# Substitutions at the interface of a minibinder and a family 2 glycosyl transferase

The target is a family 2 glycosyl transferase from Alphaproteobacteria.

Target sequence: MHLSVIIPVFNGAAYLAQAIESVLRQTRQPDEILVIDDGSADESVDIARGYKDRVRLVSQDNRGPANARNRGVAQAQGGVLAFLDADDLWLPEKLEHQLVALRQSEMAFCMIEKFFSDDCPSEMRSTAVDVSDPKAGYLPTTFVCRSDLFKTVGPFDEKLKGGEFIDWVARARACGQTETLLPRLLARRRIHAGNLSRENGMMQEYLQVIRRNLARRNKP

Starting minibinder sequence: LKEAIKEVRKQAKEIKKEFGDQASKDVYDYAELLLEVLEPASEKKARAAIKTILELLDLYTSLRRNGKDLGSFFYRAGDLVRFVFLPPN

Folding the sequences together gives this model.
Amino acid sequence: MHLSVIIPVFNGAAYLAQAIESVLRQTRQPDEILVIDDGSADESVDIARGYKDRVRLVSQDNRGPANARNRGVAQAQGGVLAFLDADDLWLPEKLEHQLVALRQSEMAFCMIEKFFSDDCPSEMRSTAVDVSDPKAGYLPTTFVCRSDLFKTVGPFDEKLKGGEFIDWVARARACGQTETLLPRLLARRRIHAGNLSRENGMMQEYLQVIRRNLARRNKP
Amino acid sequence: LKEAIKEVRKQAKEIKKEFGDQASKDVYDYAELLLEVLEPASEKKARAAIKTILELLDLYTSLRRNGKDLGSFFYRAGDLVRFVFLPPN
Repeated sequence: MHLSVIIPVFNGAAYLAQAIESVLRQTRQPDEILVIDDGSADESVDIARGYKDRVRLVSQDNRGPANARNRGVAQAQGGVLAFLDADDLWLPEKLEHQLVALRQSEMAFCMIEKFFSDDCPSEMRSTAVDVSDPKAGYLPTTFVCRSDLFKTVGPFDEKLKGGEFIDWVARARACGQTETLLPRLLARRRIHAGNLSRENGMMQEYLQVIRRNLARRNKP
Repeated sequence: LKEAIKEVRKQAKEIKKEFGDQASKDVYDYAELLLEVLEPASEKKARAAIKTILELLDLYTSLRRNGKDLGSFFYRAGDLVRFVFLPPN
């Protein structure tokens, strides 16, 4: 079973190498690693190029994370897709365990913990988020699926600037796609000033996703 | 649980009234819509989510009153949406 890892990146130079290294340390290696550069202006492209034939780099003009992930899906050659955000990390056994879970379901998730980046300001550590316990992760970083789900469910909605993964999973469930949540900590989500800044102004996107979900639930 | 829902609605209305702008109305709408999403949820999930909504409304009020950046509020607000929608009920 061929496995493709998709890493979308936009100005991720501070963390991209760590993300790629966490894939290279997997007990079950992927058959390909795609880095989708969404128009970075920092050293992201140079970092990806430094991995030579271990990473397949695809560059595009900036079009947002949903578009970048869709580009990765279109370029991937694997029958199984896994996603890793450029600022996140996988634990060594993530792909091994999640491939086993796909024997029972069409998609799978794992547990995730949050951690503060070393460069995170101390005032943000005191007010930002609870990082004390692993949580069930319903994020791209925790997600694997059979690649043909994107034919059945369709692509990520590129008109959404945020919440596109929440929307996609809701559509997959409405289509009757089966899922497994592995009760294993297999991923780590980084907290840093950049991802706190990206969330500014996302309230309208969240309202849109909430309203869409309520509309689906209320259909006869 | 009913008393906690009343407190959410009370605090959301107070935020809309105190700040009076579209941003505070969106926070009000966010709270009201999440309460609607939680109606079929288990008592355990609803209590956890409502506790988090109350913490978010307090945080928003504090940040707005002190003229501080809202990034931590929006980050936690997104996490709550994921918690409410994606785990099983």

Every structure and outcome described here is a computed prediction, and none has been measured.

## The C-terminal loop and helix 4

The first trial introduces P87E, and with it the predicted affinity is higher. Pro87, in the binder's C-terminal loop, rests against the target's Tyr138, and glutamate keeps that contact. The gains lie elsewhere: binder Arg82 forms a hydrogen bond to the backbone of Tyr138, while target Tyr206 acquires a hydrogen bond to the backbone of binder Phe74 and a contact with binder Ala77. Releasing the proline's constraint may let the neighbouring helix 4 settle more closely. This design becomes the incumbent, the best so far and the basis for further substitution.

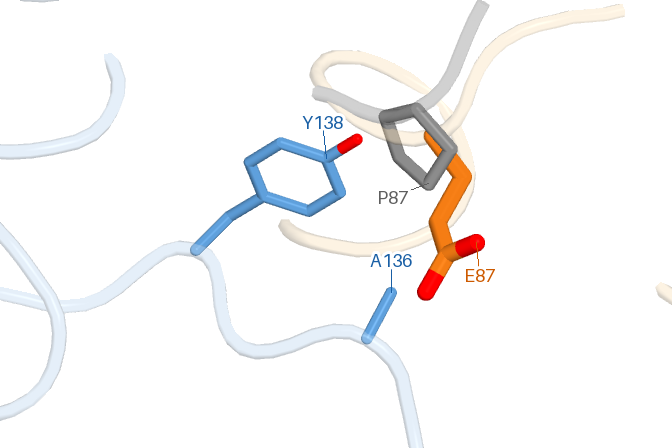
P87E beside target Ala136 and Tyr138, with the old side chain in gray, the new one in orange and the target's residues in blue. Dashes in these pictures mark polar contacts in a single prediction; the text follows the consensus of the predictions, so the two can differ.

The sequence containing D79E is predicted to bind with essentially unchanged tightness. Asp79, on the binder's helix 4, forms a salt bridge with target Lys114, and the longer glutamate preserves it, which suggests that either acid can reach. A new hydrogen bond from the backbone of binder Gly71 to target Asn200 brings no evident advantage, and Asp79 stays.

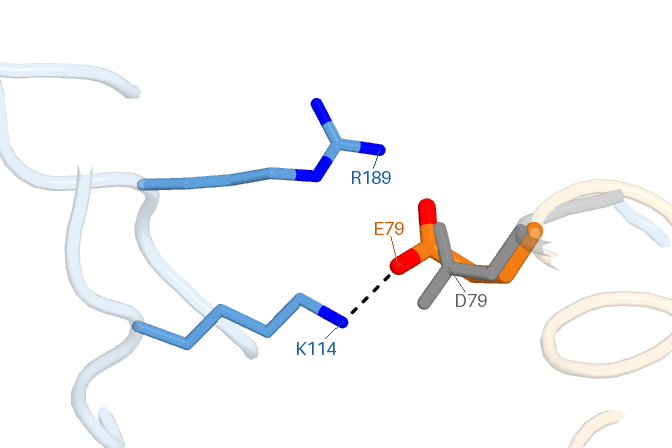
D79E with target Lys114 and Arg189.

Once P88I is made, the binder is expected to grip the target more loosely than the incumbent does. The binder's loop residue Pro88 lies against target Tyr138, whereas isoleucine finds no lasting partner. Binder Phe74 and Ala77 lose their links to target Tyr206, and binder Tyr75 leaves target Val129, although binder Arg82 gains a salt bridge with target Glu199. Proline here may hold the loop in a shape that supports helix 4, and it is retained.

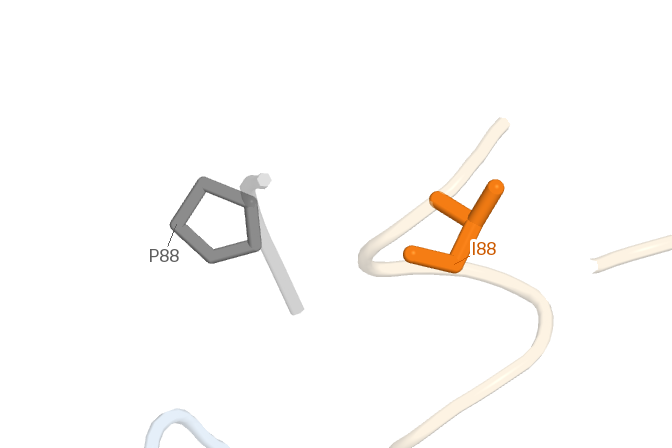
P88I, with the old binder laid onto the new pose and no target residue near enough to be drawn.

## Helices 2 and 4 around target Ile210

The next variant carries V37T, and the computed verdict is neutral for binding. Val37, on the binder's helix 2, touches target Leu214 and hydrogen-bonds through its backbone to target Arg217. Threonine, similar in shape but more polar, keeps the bond and gives up Leu214, while binder Phe85 parts from target Ile166. These losses appear tolerable, but the incumbent keeps valine.

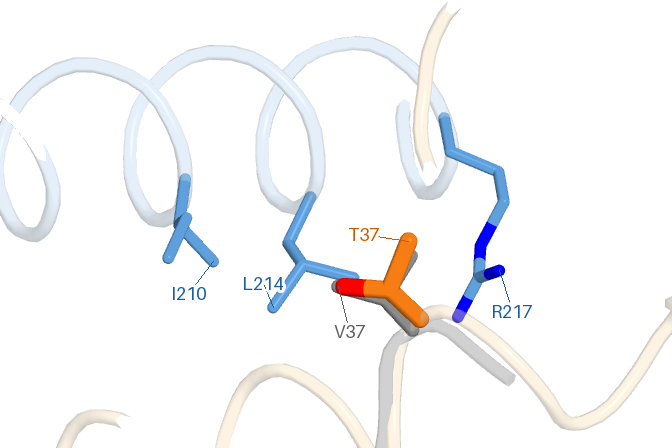
V37T near target Ile210, Leu214 and Arg217.

For binding to the target, Y30H is predicted to be severely harmful. Binder Tyr30, also on helix 2, lies against target Met203 and Ile210. Histidine retains Met203 and meets target Leu207 but no longer reaches Ile210. The links to target Tyr206 and the Tyr138 backbone that arrived with P87E also vanish, though binder Leu86 gains contact with target Arg173. A smaller, more polar ring probably suits this hydrophobic surface poorly and unsettles helix 4 as well. The substitution is discarded.

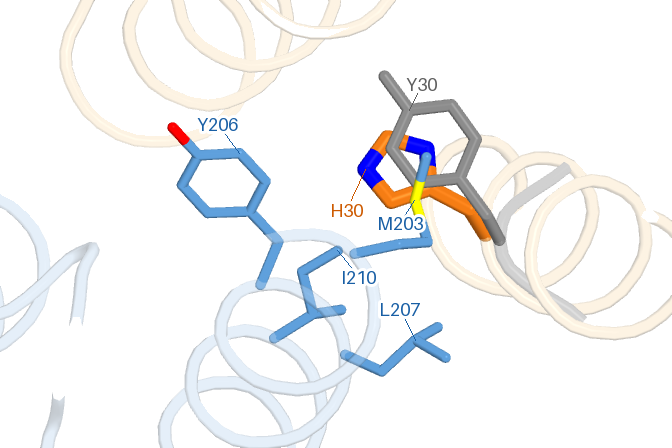
Y30H among target Met203, Tyr206, Leu207 and Ile210.

F85I makes the modelled binding stronger. Phe85, on the binder's helix 4, contacts target Ile166, Ile210 and Asn213, and its backbone hydrogen-bonds to target Arg173. Isoleucine loses that bond but keeps the other contacts and adds target Val209, while binder Leu86 comes to rest against Arg173. The compact, branched side chain seems to fit this largely nonpolar site better than a flat ring. The incumbent now carries P87E and F85I.

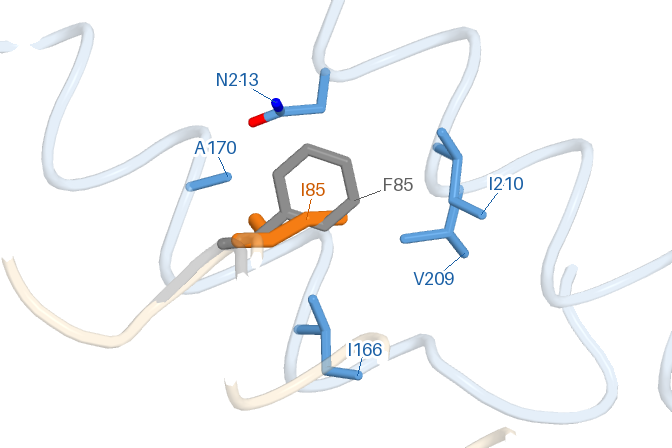
F85I among target Ile166, Ala170, Val209, Ile210 and Asn213.

## Charged and aromatic positions along both helices

With R76K in the sequence, predicted affinity is about the same. Arg76, on the binder's helix 4, leans on target Ala128, whereas lysine only grazes target Thr127, Ala128 and Val129. The positive charge is conserved, and the loosened contact with this target loop apparently matters little. Arg76 remains.

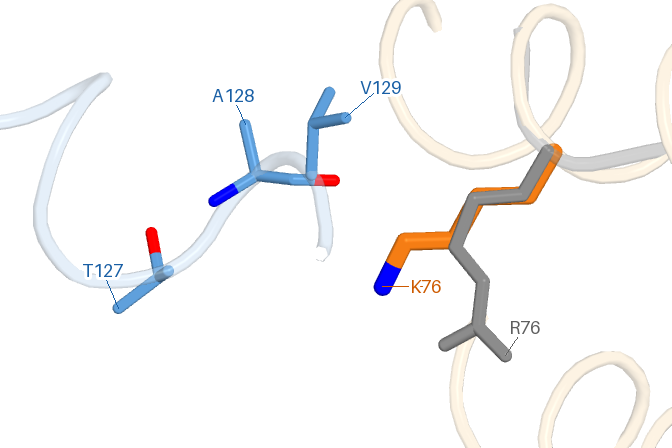
R76K beside target Thr127, Ala128 and Val129.

The sequence containing E36A is modelled as binding about as tightly as the incumbent. Glu36, on the binder's helix 2, touches target Leu214 and makes a backbone hydrogen bond to target Arg217. Alanine does both, so the carboxylate appears dispensable. The incumbent is unchanged.

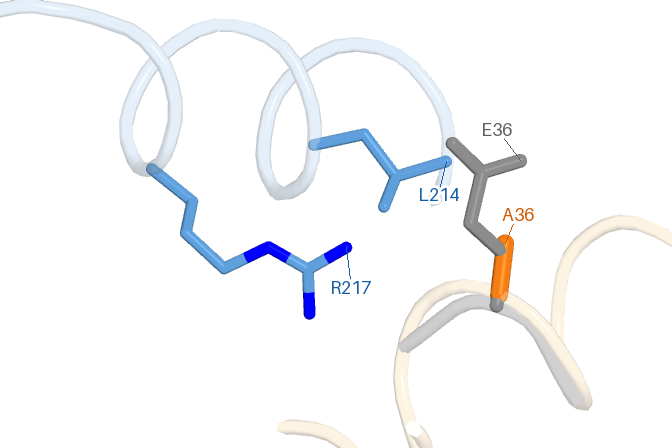
E36A with target Leu214 and Arg217.

Once F74M is made, the binder's predicted grip roughly matches the incumbent's. Phe74, on the binder's helix 4, sits against target Glu199, Asn200 and Met203, with its backbone bonded to target Tyr206. Methionine keeps Glu199 and Met203, exchanges Asn200 for target Met202, and touches Tyr206 without the hydrogen bond; binder Ala77 loses its own contact with that tyrosine. The flexible hydrophobic chain plausibly recovers about as much as it gives up, and Phe74 is kept.

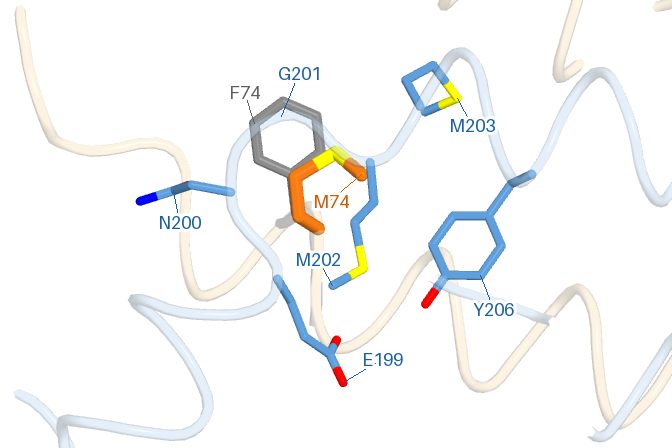
F74M alongside target Glu199 through Met203, and Tyr206.

The Y30F variant is computed to be neutral for binding. Phenylalanine at binder position 30 retains target Met203 and Ile210 and adds target Tyr206. Elsewhere, binder Phe74 gains target Met202, while binder Asp29 and Tyr75 lose target Leu207 and Ile191, respectively. Read together with Y30H, this suggests that the position depends on a hydrophobic ring that reaches Ile210 and has little need of the hydroxyl. Tyr30 stays.

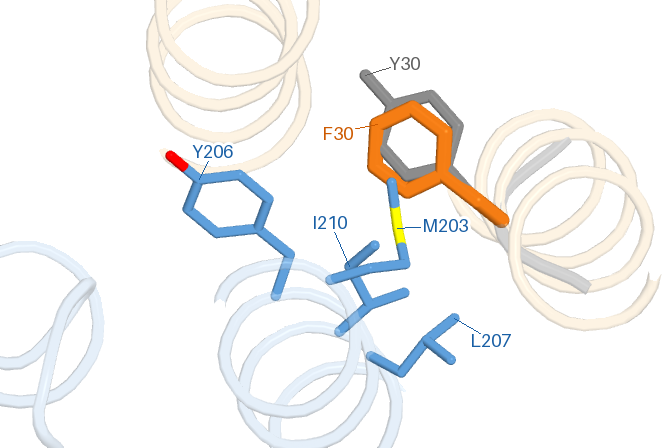
Y30F among target Met203, Tyr206, Leu207 and Ile210.

For binding to the target, E36R is predicted to be inconsequential. Arginine at binder position 36 keeps the contact with target Leu214 and the backbone bond to target Arg217, despite the reversed charge. Since acidic, neutral and basic residues behave alike, the useful atoms are probably in or near the backbone. Glu36 remains in the incumbent.

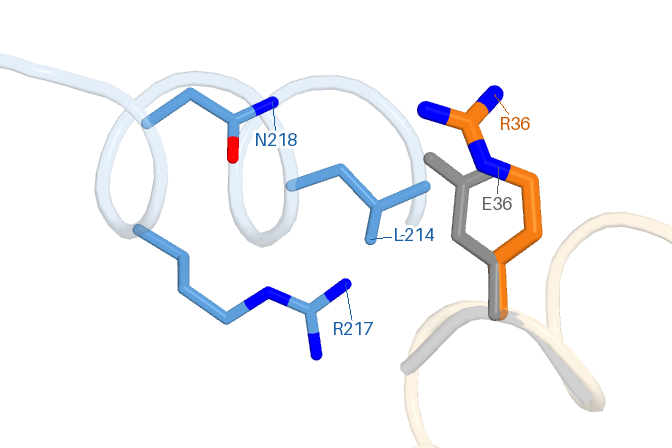
E36R near target Leu214, Arg217 and Asn218.

## Helix 4 around target Ile166

R82A makes no appreciable difference to predicted binding. Binder Arg82 hydrogen-bonds to the backbone of target Tyr138 and lies against target Tyr138, Leu139 and Ile166, but it also brings a positive charge close to target Arg189. Alanine keeps only the Ile166 contact. Relief of the repulsion may offset the lost interactions, although the trial cannot separate these effects. The substitution is not carried forward.

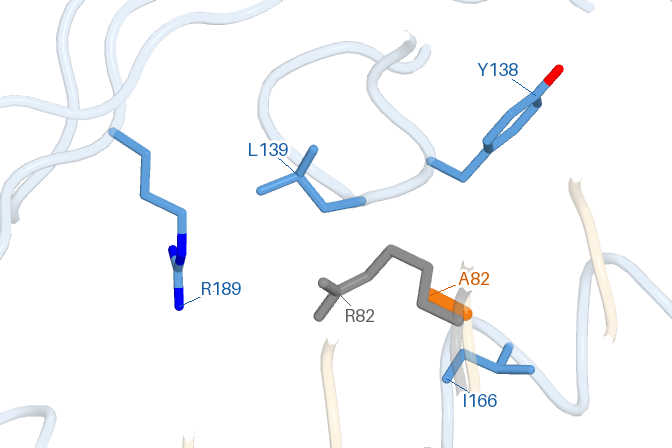
R82A with target Tyr138, Leu139, Ile166 and Arg189.

Once I85W is in the sequence, the expected affinity is far lower. Like binder Ile85, tryptophan touches target Ile166, Ile210 and Asn213, but it trades target Val209 for Leu214. Binder Arg82 loses its hydrogen bond to target Tyr138, and new links from binder Gly71 to target Asn200 and from binder Tyr75 to target Lys114 do not compensate. The indole is probably too bulky to sit where isoleucine does, consistent with the predicted order of isoleucine, then phenylalanine, then tryptophan. Ile85 is retained.

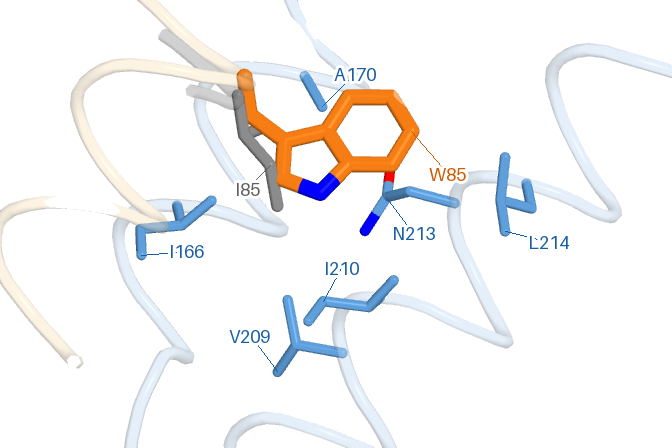
I85W among target Ile166, Ala170, Val209, Ile210, Asn213 and Leu214.

## Helix 2 beside target Gln204

The sequence containing D26G is predicted to bind with much the same tightness. Binder Asp26 hydrogen-bonds to target Gln204 and touches target Leu207, whereas glycine merely brushes target Met203 and Leu207. Removing the side chain costs so little that its contacts seem peripheral. The incumbent keeps Asp26.

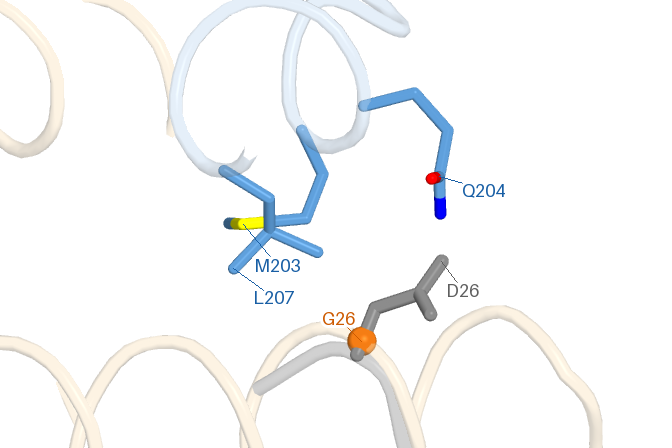
D26G near target Met203, Gln204 and Leu207.

With D26H made, the binder is expected to hold the target about as firmly as the incumbent does. Histidine replaces the aspartate's hydrogen bond with surface contact across target Met203, Gln204 and Leu207. Binder Arg76 also gains target Val129, while binder Tyr75 loses target Ile191. These exchanges appear to bring no net benefit, and histidine is not adopted.

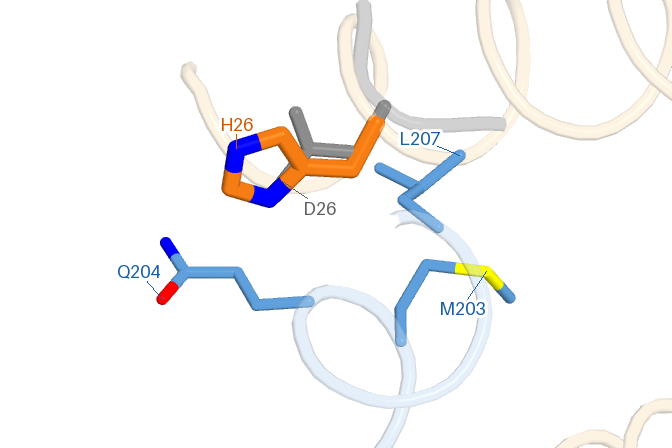
D26H beside target Met203, Gln204 and Leu207.

For the D26S variant, the modelled effect on binding is neutral. Serine preserves the hydrogen bond to target Gln204 and touches target Met203 instead of Leu207, while binder Asp29 loses its salt bridge with target Arg211. Variants with and without the Gln204 bond thus fare alike, implying that it contributes little. Asp26 stays.

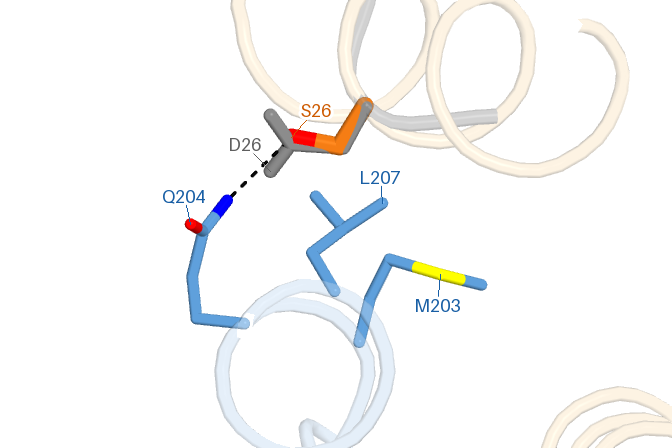
D26S with target Met203, Gln204 and Leu207.

## The interface as a whole

The best design overall carries P87E and F85I. It is predicted to bind far better than the starting design, and its interface is modelled with confidence.

Final sequence: LKEAIKEVRKQAKEIKKEFGDQASKDVYDYAELLLEVLEPASEKKARAAIKTILELLDLYTSLRRNGKDLGSFFYRAGDLVRFVILEPN

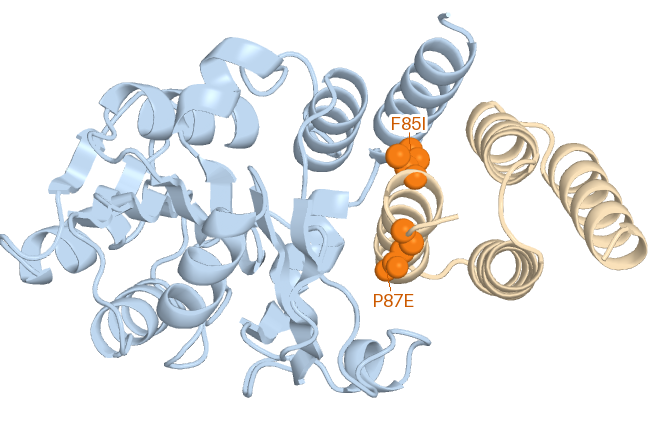
The whole final complex, with the target in pale blue, the binder in pale orange and the substituted Ile85 and Glu87 side chains as orange spheres.

The predictions favor a binder that covers the target's hydrophobic surface around Ile166, Met203, Tyr206, Val209 and Ile210. Among the binder positions tested, 30 and 85 matter most. Position 30 does best with a tyrosine or phenylalanine ring that reaches Ile210, and position 85 with a compact aliphatic side chain such as isoleucine. In the binder's loop beside target Tyr138, glutamate is preferred to proline at 87, but proline to isoleucine at 88. Binder Leu33, Leu34, Phe73, Tyr75, Val81 and Leu86 also line the modelled interface, though their preferences are untested.

The predictions are more permissive elsewhere on the binder. Position 74 accepts phenylalanine or methionine, and position 79 either acid opposite target Lys114, while positions 26, 36, 37, 76 and 82 tolerate each single substitution tried. What they disfavor is a smaller polar ring at 30, a bulky aromatic at 85 and, less severely, replacing Pro88 with isoleucine.